# Designing a minibinder against a bacterial tyrosine phosphatase domain

A tryptophan sits on a β-strand of the target, a bacterial tyrosine-protein phosphatase domain-containing protein. That strand, a nearby loop and two helices form the site for a 63-residue helical minibinder. All structures and effects described here come from computation, not from experiment.

Target: MIDISKITEYLYVGSRVGKEHADELLVLNFNLIISMIGQMPPDEIYTLPPFNVLWIRTYDTLFTPITVKKLLVGVAAAAPVIQNKGKVLVFCMEGKRRSVAMAAAILISMGHTSKEAIDLLTTARKVADPRRWYIRRQIIAFEKYWGRNKSNE

Starting binder: QELSEAEFEKKAKALKAALKKYGLYEYFKEYLDNAKTPEQKRSIYLFVKNVLEQYIKLEKNAQ

Computed backbone of the complex, before any changes:
């Protein structure tokens, strides 16, 4: 059974999805699937229409932080999908930290503060753990970076 | 878009070079290198091109 949580109309976060979940993802009309699992590639089926998949290799350790660049790549992929009223799924192995950090960056890109993004994620997905210090600092780092984008506009 | 296979491969090669220039090739190389059918290749090309274009725009806005 697929383990995903609806965060907003455009954004879902969950644990690992494989080829066995593809029919359910088709029914739900996902346009973009982002895997944060560095240890394994997303299933090849997700490279076929109607899917698009982005593989951002991250690891759930304090020694390999999720860089602002990695978060920005995910935001760059998600933004046009969301602007076109499409749906984005972000997943990692457990759906607790890595995918939640990426989802927070997407929410920030849509106008939320890091605090609002974290509150949305933890309310919608009870297992979400974005307040873990090495995850939270990367969310805040992305927020600071994104603030420079807005001030330069 | 009725690109010949040769013209598409030329565009795909140019995209690969641009991805390397911006440090994004690592995010797409498995898909670009392992696509098997022309339909899959063209679908991946369009997606990756859109991501690159959006990334460049966002990165420049941070300067």
């Amino acid at each position: 059974m697929i383990d995903i949580s609806k965060i907003t109309e455009y954004l879902y976060v969950g644990s690992r999805v494989g080829k066995e979940h593809a029919d359910e993802l088709l029914v739900l009309n996902f346009n973009l699937i982002i895997s944060m699992i560095g240890q394994m590639p997303p299933d090849e089926i997700y490279t076929l229409p109607p899917f698009n998949v982005l593989w951002i290799r991250t690891y759930d350790t304090l020694f390999t932080p999720i860089t602002v660049k990695k978060l920005l790549v995910g935001v760059a992929a998600a933004a046009p999908v969301i602007q076109n009223k499409g749906k984005v799924l972000v997943f990692c192995m457990e759906g607790k930290r890595r995918s939640v950090a990426m989802a927070a960056a997407i929410l920030i890109s849509m106008g939320h503060t890091s605090k609002e993004a974290i509150d949305l994620l933890t309310t919608a997905r009870k297992v979400a753990d974005p307040r873990r210090w090495y995850i939270r600092r990367q969310i805040i780092a992305f927020e600071k970076y994104w603030g420079r984008n807005k001030s330069n506009e | 878009q009725e690109l010949s296979e040769a013209e598409f491969e030329k565009k795909a090669k140019a995209l690969k070079a641009a991805l390397k220039k911006y440090g994004l090739y690592e995010y797409f190389k498995e898909y670009l290198d392992n696509a098997k059918t022309p339909e899959q290749k063209r679908s991946i090309y369009l997606f990756v091109k859109n991501v690159l274009e959006q990334y460049i725009k966002l990165e420049k806005n941070a300067q």

The binder's helix 2 lies along the strand bearing that tryptophan, W55, while its helix 3 runs from the target's T47 loop past A76 to W146. Each trial makes substitutions in the incumbent, the best design so far, and is compared with it.

## The helical face and its borders

Trial 1. What does N61M do near the end of the binder's helix 3?

Prediction: Binding is essentially unchanged. Methionine keeps the hydrogen bond to target N152, which uses the binder's backbone, and adds a contact with target E153 to no evident benefit. The starting design remains the incumbent.

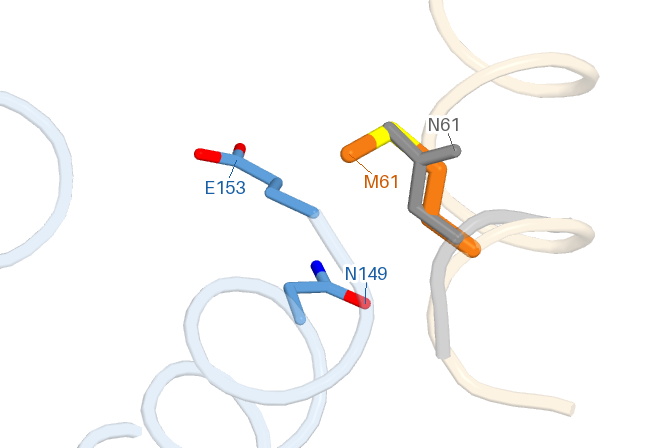
N61M is shown beside target N149 and E153, with the old side chain gray, the new one orange and target residues blue. Throughout, dashed lines are the polar contacts of just the one model drawn; some don't hold up in repeat predictions, and the text doesn't count them.

Trial 2. How does V51Y fare in the middle of helix 3?

Prediction: The binder is far less likely to bind, by the model. Valine rests against target A76 and A77. Tyrosine keeps these contacts and hydrogen-bonds to the backbone of target V73, but binder F47 loses target V53 and binder Q40 loses target L48. The ring probably shifts the helix.

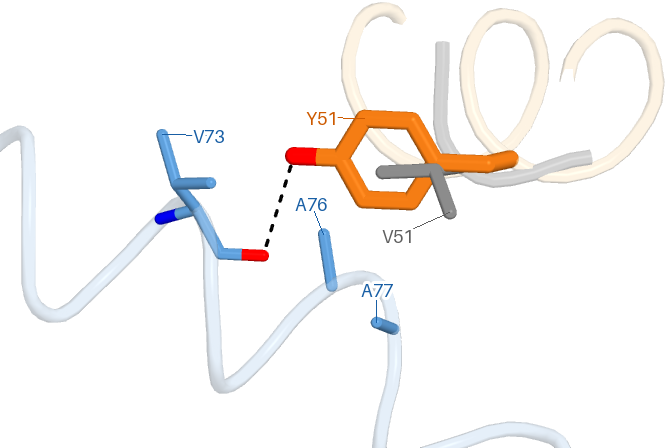
V51Y is shown with target V73, A76 and A77.

Trial 3. What follows from Y27M+A62Q, in helices 2 and 3?

Prediction: Predicted binding is weaker. Tyrosine spans target I56 and V73, whereas methionine reaches only V73. Glutamine still touches target Y145, but the backbone hydrogen bonds from position 62 to target R148 and N149 disappear. Either substitution could be responsible.

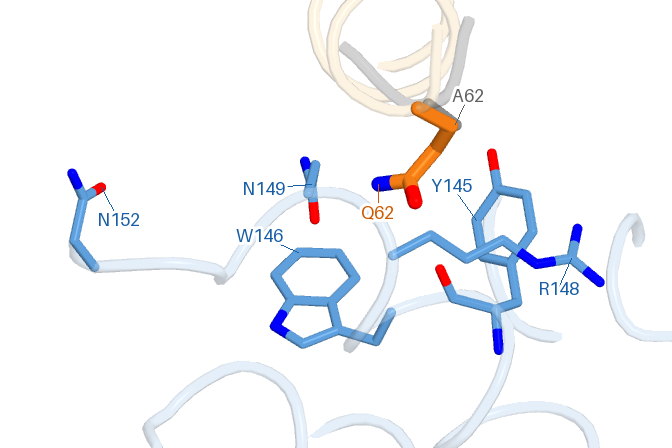
A62Q is shown with target Y145, W146, R148, N149 and N152.

Trial 4. What is the effect of E59W, late in helix 3?

Prediction: The model makes binding less likely. Glutamate only grazes target Y145. Tryptophan settles against target L72, while binder Q40 loses target L48. Burying a leucine usually helps, so these contacts do not readily explain the decline.

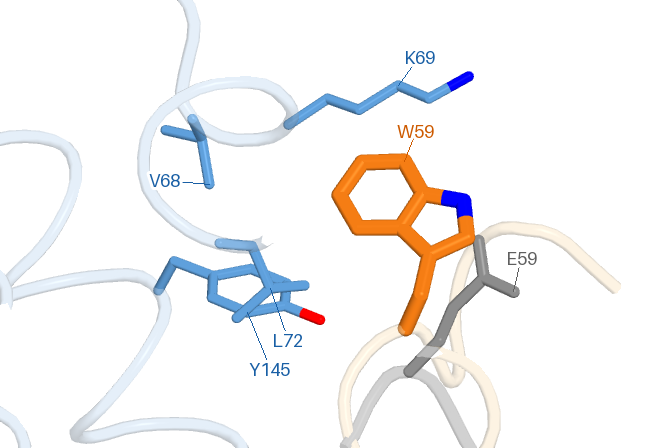
E59W is shown with target V68, K69, L72 and Y145.

Trial 5. What happens when I44V shortens a side chain early in helix 3?

Prediction: The likelihood of binding hardly moves. Isoleucine only brushes target T47, and valine makes no lasting contact, so there is little to lose. Binder N34 gains a hydrogen bond to T47 as binder Q40 leaves target L48.

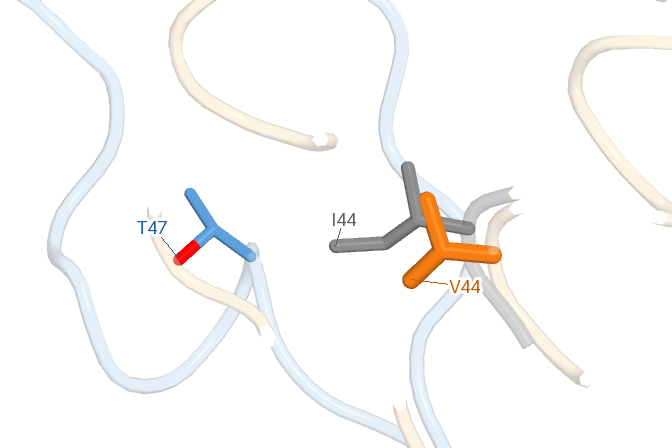
I44V is shown with target T47.

Trial 6. How does the interface respond to F28L+L58Q, in helices 2 and 3?

Prediction: Predicted binding is much weaker. Position 28 still meets target L54. Binder L58 sits among target L72, A76 and W146; glutamine gives up A76 and hydrogen-bonds to target N149. An amide may suit this nonpolar patch poorly, although the loss of the ring at 28 could also contribute.

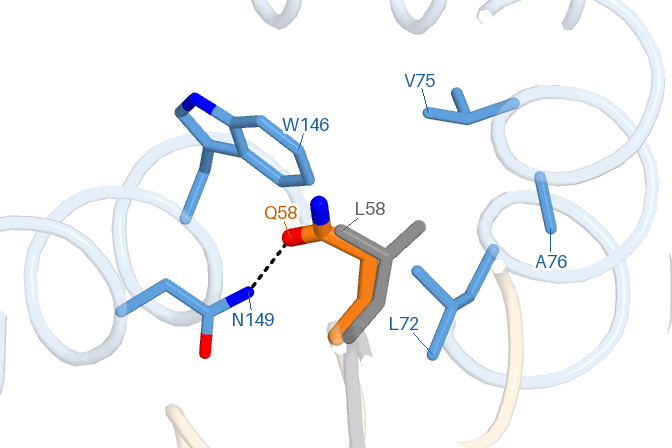
L58Q is shown with target L72, V75, A76, W146 and N149.

Trial 7. What does V51M do opposite the target's paired alanines?

Prediction: By the model, binding is less likely. Methionine touches target A76 and A77 as valine does, but binder Q54 slides from target P80 to A79. As with tyrosine, the likely problem is excess bulk where the helices approach closely.

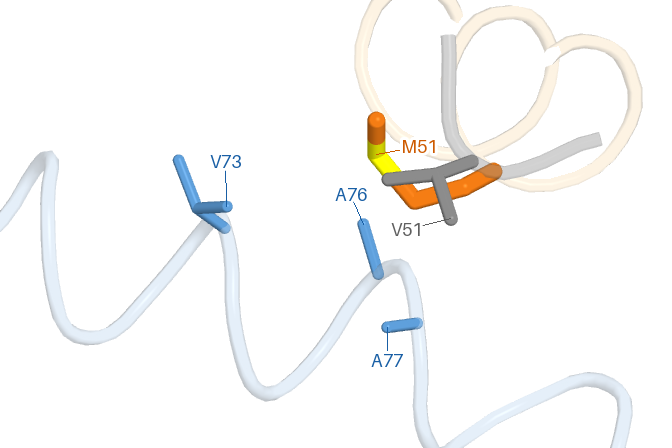
V51M is shown with target V73, A76 and A77.

Trial 8. What comes of Y27D in helix 2?

Prediction: Predicted binding weakens. Aspartate abandons target I56 and V73 and barely reaches target K70. Although binder F28 moves onto V73, a short, charged side chain seems a poor partner for this nonpolar surface. The starting design is still the incumbent.

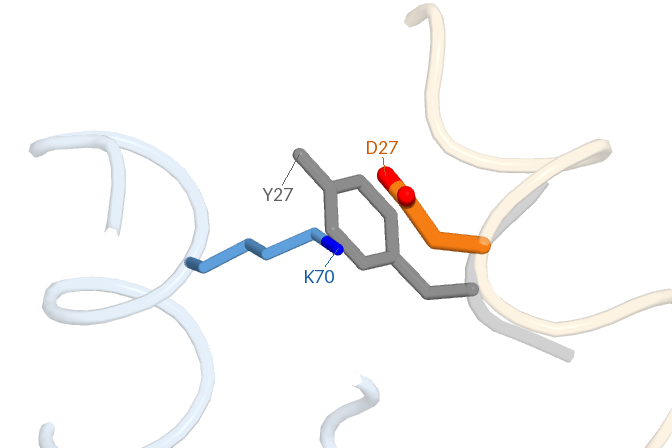
Y27D is shown near target K70, with the old binder superimposed on the new pose.

## Around the target's T47 loop

Trial 9. What does S43N do early in helix 3?

Prediction: The binder is more likely to bind, by the model. Serine scarcely reaches target P49 and N52. Asparagine lies against P49 and hydrogen-bonds to target N52 and the backbone of target T47 and F51. Its longer amide, both donor and acceptor, appears to suit the loop's polar groups. S43N enters the incumbent.

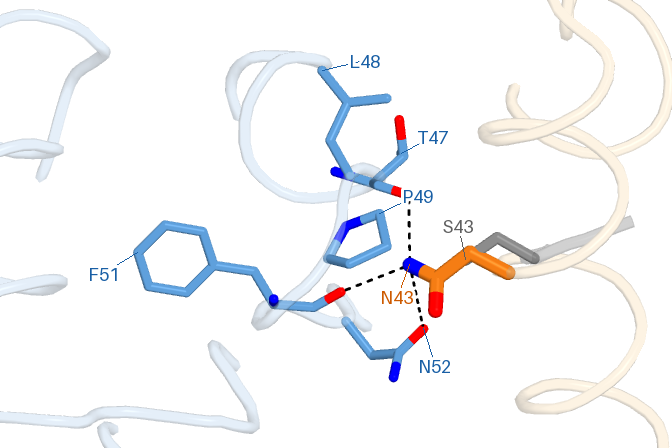
S43N is shown with target T47, L48, P49, F51 and N52.

Trial 10. How does Q40E fare one helical turn away?

Prediction: Binding is predicted to be weaker. Glutamate stays against target L48 but loses glutamine's hydrogen bond to target T47, and binder Y31 parts from target P42. In this arrangement, the loop may prefer a neutral group that can donate a hydrogen bond.

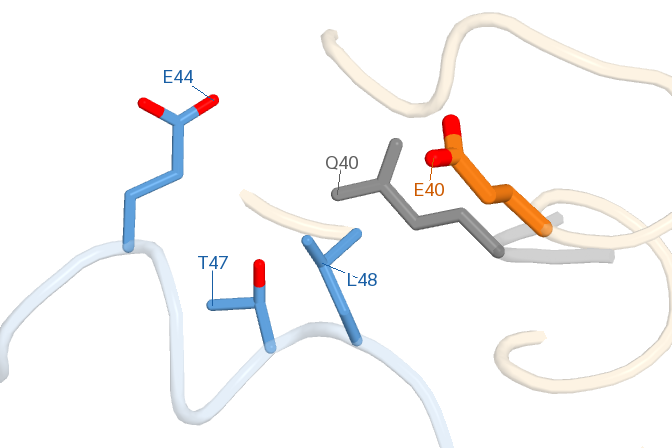
Q40E is shown with target E44, T47 and L48.

Trial 11. What results from Y31D+L46A, in helices 2 and 3?

Prediction: The model finds little difference. Tyrosine contacts target P42, T47 and V53 and hydrogen-bonds to the P42 backbone, while aspartate only skims T47 and V53. Position 46 has no stable contact either way. The ring seems dispensable, unless L46A offsets its loss. Neither substitution is kept.

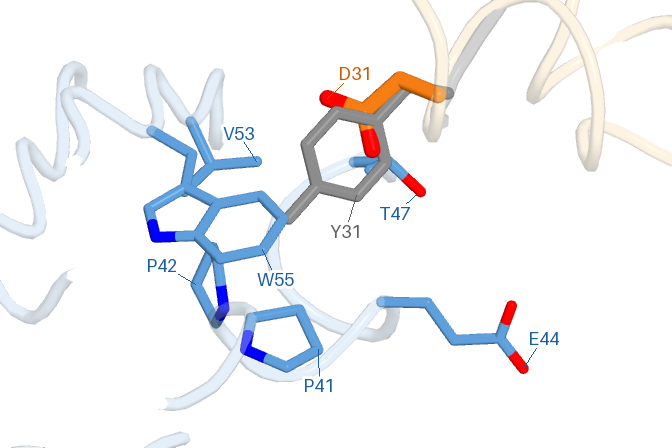
Y31D is shown with target P41, P42, E44, T47, V53 and W55.

## The rim and helix 3

Trial 12. What does E26D do at the edge of helix 2?

Prediction: Predicted binding holds level. Glutamate makes only glancing contact with target R57, and the shorter aspartate makes none that persists. The salt bridge to R57 comes from binder E30.

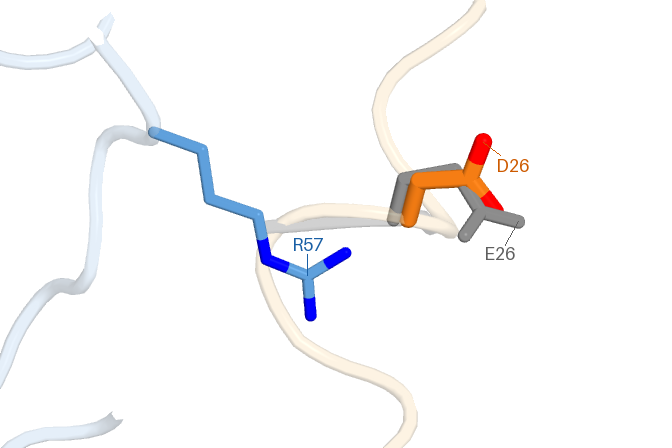
E26D is shown with target R57.

Trial 13. What is the effect of N61K near the binder's C-terminus?

Prediction: Binding is about as likely as before. In this incumbent, asparagine leans on target N149. Lysine does too, and adds a backbone hydrogen bond to target N152, but its charge finds no salt bridge.

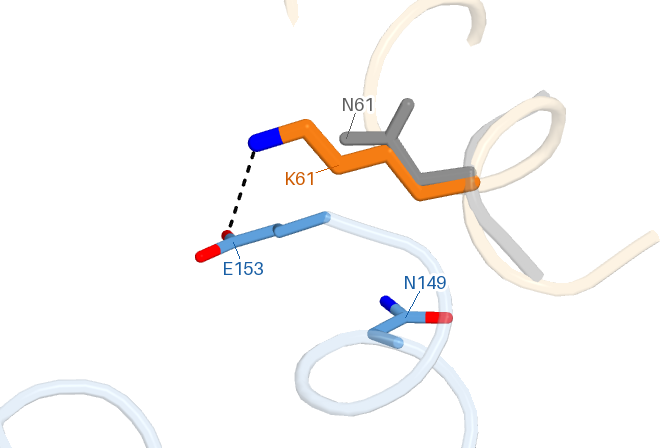
N61K is shown with target N149 and E153.

Trial 14. How does N61M behave with S43N in place?

Prediction: Again, predicted binding scarcely changes. Methionine trades target N149 for E153 and bonds to target N152 through its backbone. Position 61 appears indifferent to amide, charged or nonpolar side chains.

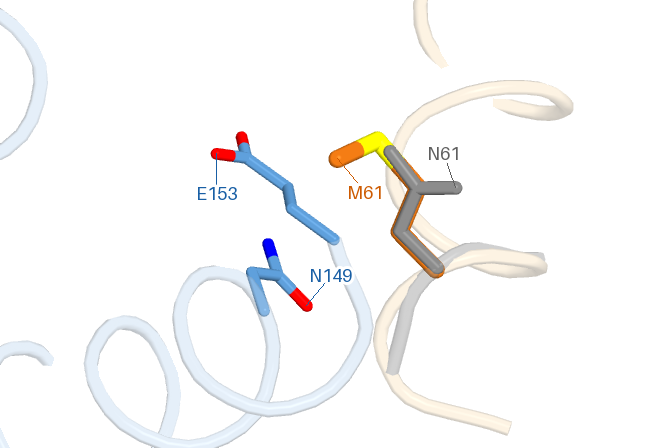
N61M is shown with target N149 and E153.

Trial 15. What follows from V51I+Q63L, in helix 3 and the tail?

Prediction: Binding becomes much less likely, by the model. Isoleucine keeps target A76 and A77, and leucine loses a faint contact with target N152. Binder E30 also separates from target W55, and binder Y31 from target P42. Crowding at 51 would fit the earlier trials, but Q63L cannot be excluded. The S43N design remains the incumbent.

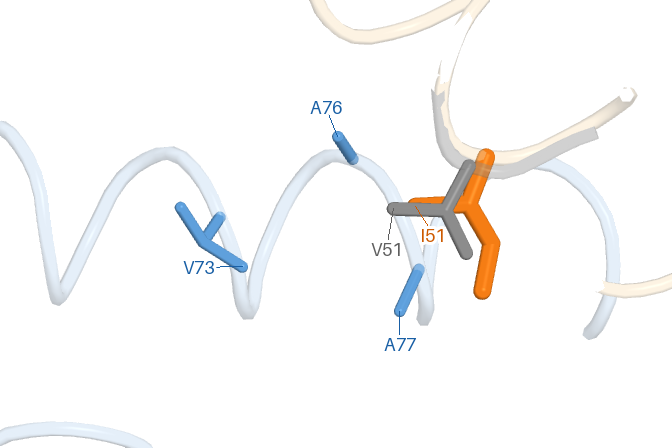
V51I is shown with target V73, A76 and A77.

## Along the target's W55 strand

Trial 16. What does Y31N+N50Q do across helices 2 and 3?

Prediction: Predicted binding is stronger. Asparagine exchanges tyrosine's contacts for a hydrogen bond to the backbone of target V53. Glutamine rests on target P80, which the shorter N50 hardly reaches. Binder Y27 gains target L54 and binder E26 gains a backbone hydrogen bond to target R57, though binder Q40 loses target T47 and L48. Helix 2 may sit closer to the strand, but neither substitution can be credited alone. Both enter the incumbent.

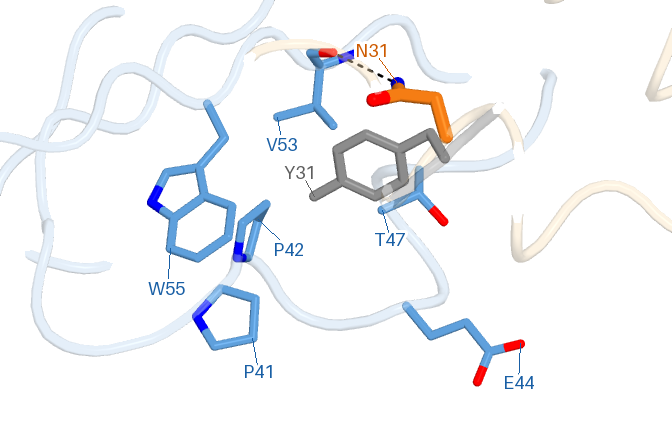
Y31N is shown with target P41, P42, E44, T47, V53 and W55.

Trial 17. How does Y27N+Q40E fare, in helices 2 and 3?

Prediction: The model sees no clear change. Asparagine keeps target L54 and gives up I56, K70 and V73, but bonds to the backbone of target W55 through both its side chain and main chain. Position 40 touches target P49 either way. Q40E may be tolerated now because the hydrogen bond to target T47 is already gone.

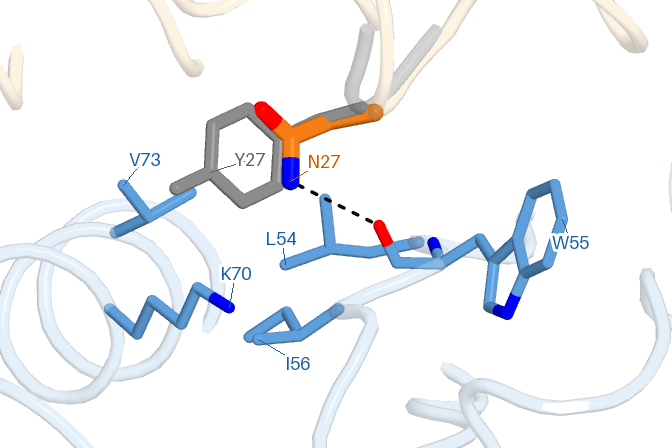
Y27N is shown with target L54, W55, I56, K70 and V73.

Trial 18. What happens with Y27N+A62L, in helices 2 and 3?

Prediction: Predicted binding stays about the same. Asparagine again swaps nonpolar contact for bonds to target W55. Leucine extends alanine's contact with target Y145 to W146 and N149, but loses the backbone hydrogen bond to target R148.

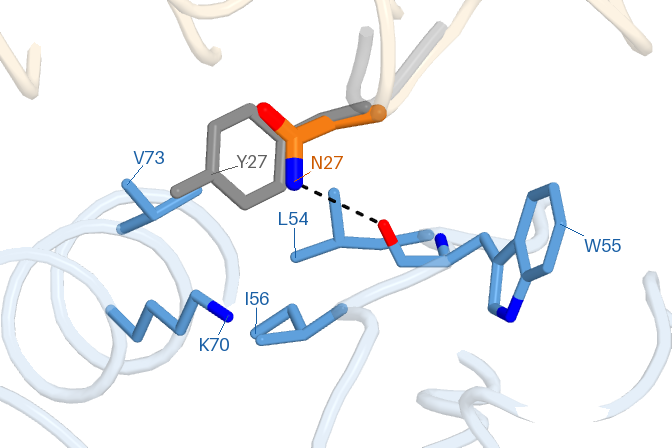
Y27N is shown with target L54, W55, I56, K70 and V73.

Trial 19. What does Y27N do alone?

Prediction: The binder is neither more nor less likely to bind, by the model. The bonds to the target's W55 backbone recur, and binder L24 covers target V73, plausibly compensating for the missing ring. The same result without Q40E or A62L suggests that both add little here. The incumbent keeps Y27.

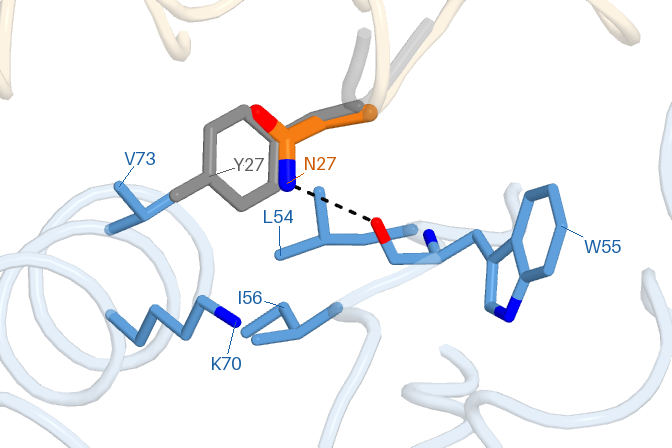
Y27N is shown with target L54, W55, I56, K70 and V73.

## What the target asks of a binder

The best design comes from trial 16 and carries Y31N+S43N+N50Q. It is predicted to bind more strongly than the starting binder, with a confidently modelled interface.

Final binder: QELSEAEFEKKAKALKAALKKYGLYEYFKENLDNAKTPEQKRNIYLFVKQVLEQYIKLEKNAQ

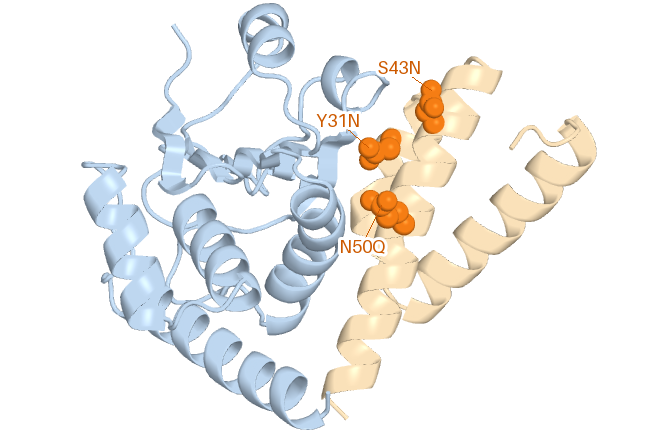
The final complex is shown with the target pale blue, the binder pale orange and side chains that differ from the start as orange spheres.

The predictions favor a close, largely nonpolar fit along the binder's helix 3: a small V51 against target A76 and A77, and probably leucine at 58 against target L72, A76 and W146. Binder F47, on target L32, N52 and V53, and binder Y55, on target K69, L72 and V73, complete this face. Neither is varied, nor is binder E30, which pairs with target R57.

Around that core, the predictions favor neutral amides. Binder N43 helps on its own, although in the final model it retains only its contact with target P49. Binder N31, at the target's V53 backbone, and Q50, on target P80, help as a pair. Position 27 accepts either a tyrosine covering target I56 and V73 or an asparagine bonding to the strand, while position 61 is permissive.

The model argues against larger side chains at binder position 51, aspartate at 27, tryptophan at 59, and glutamate at 40 while glutamine there bonds to target T47.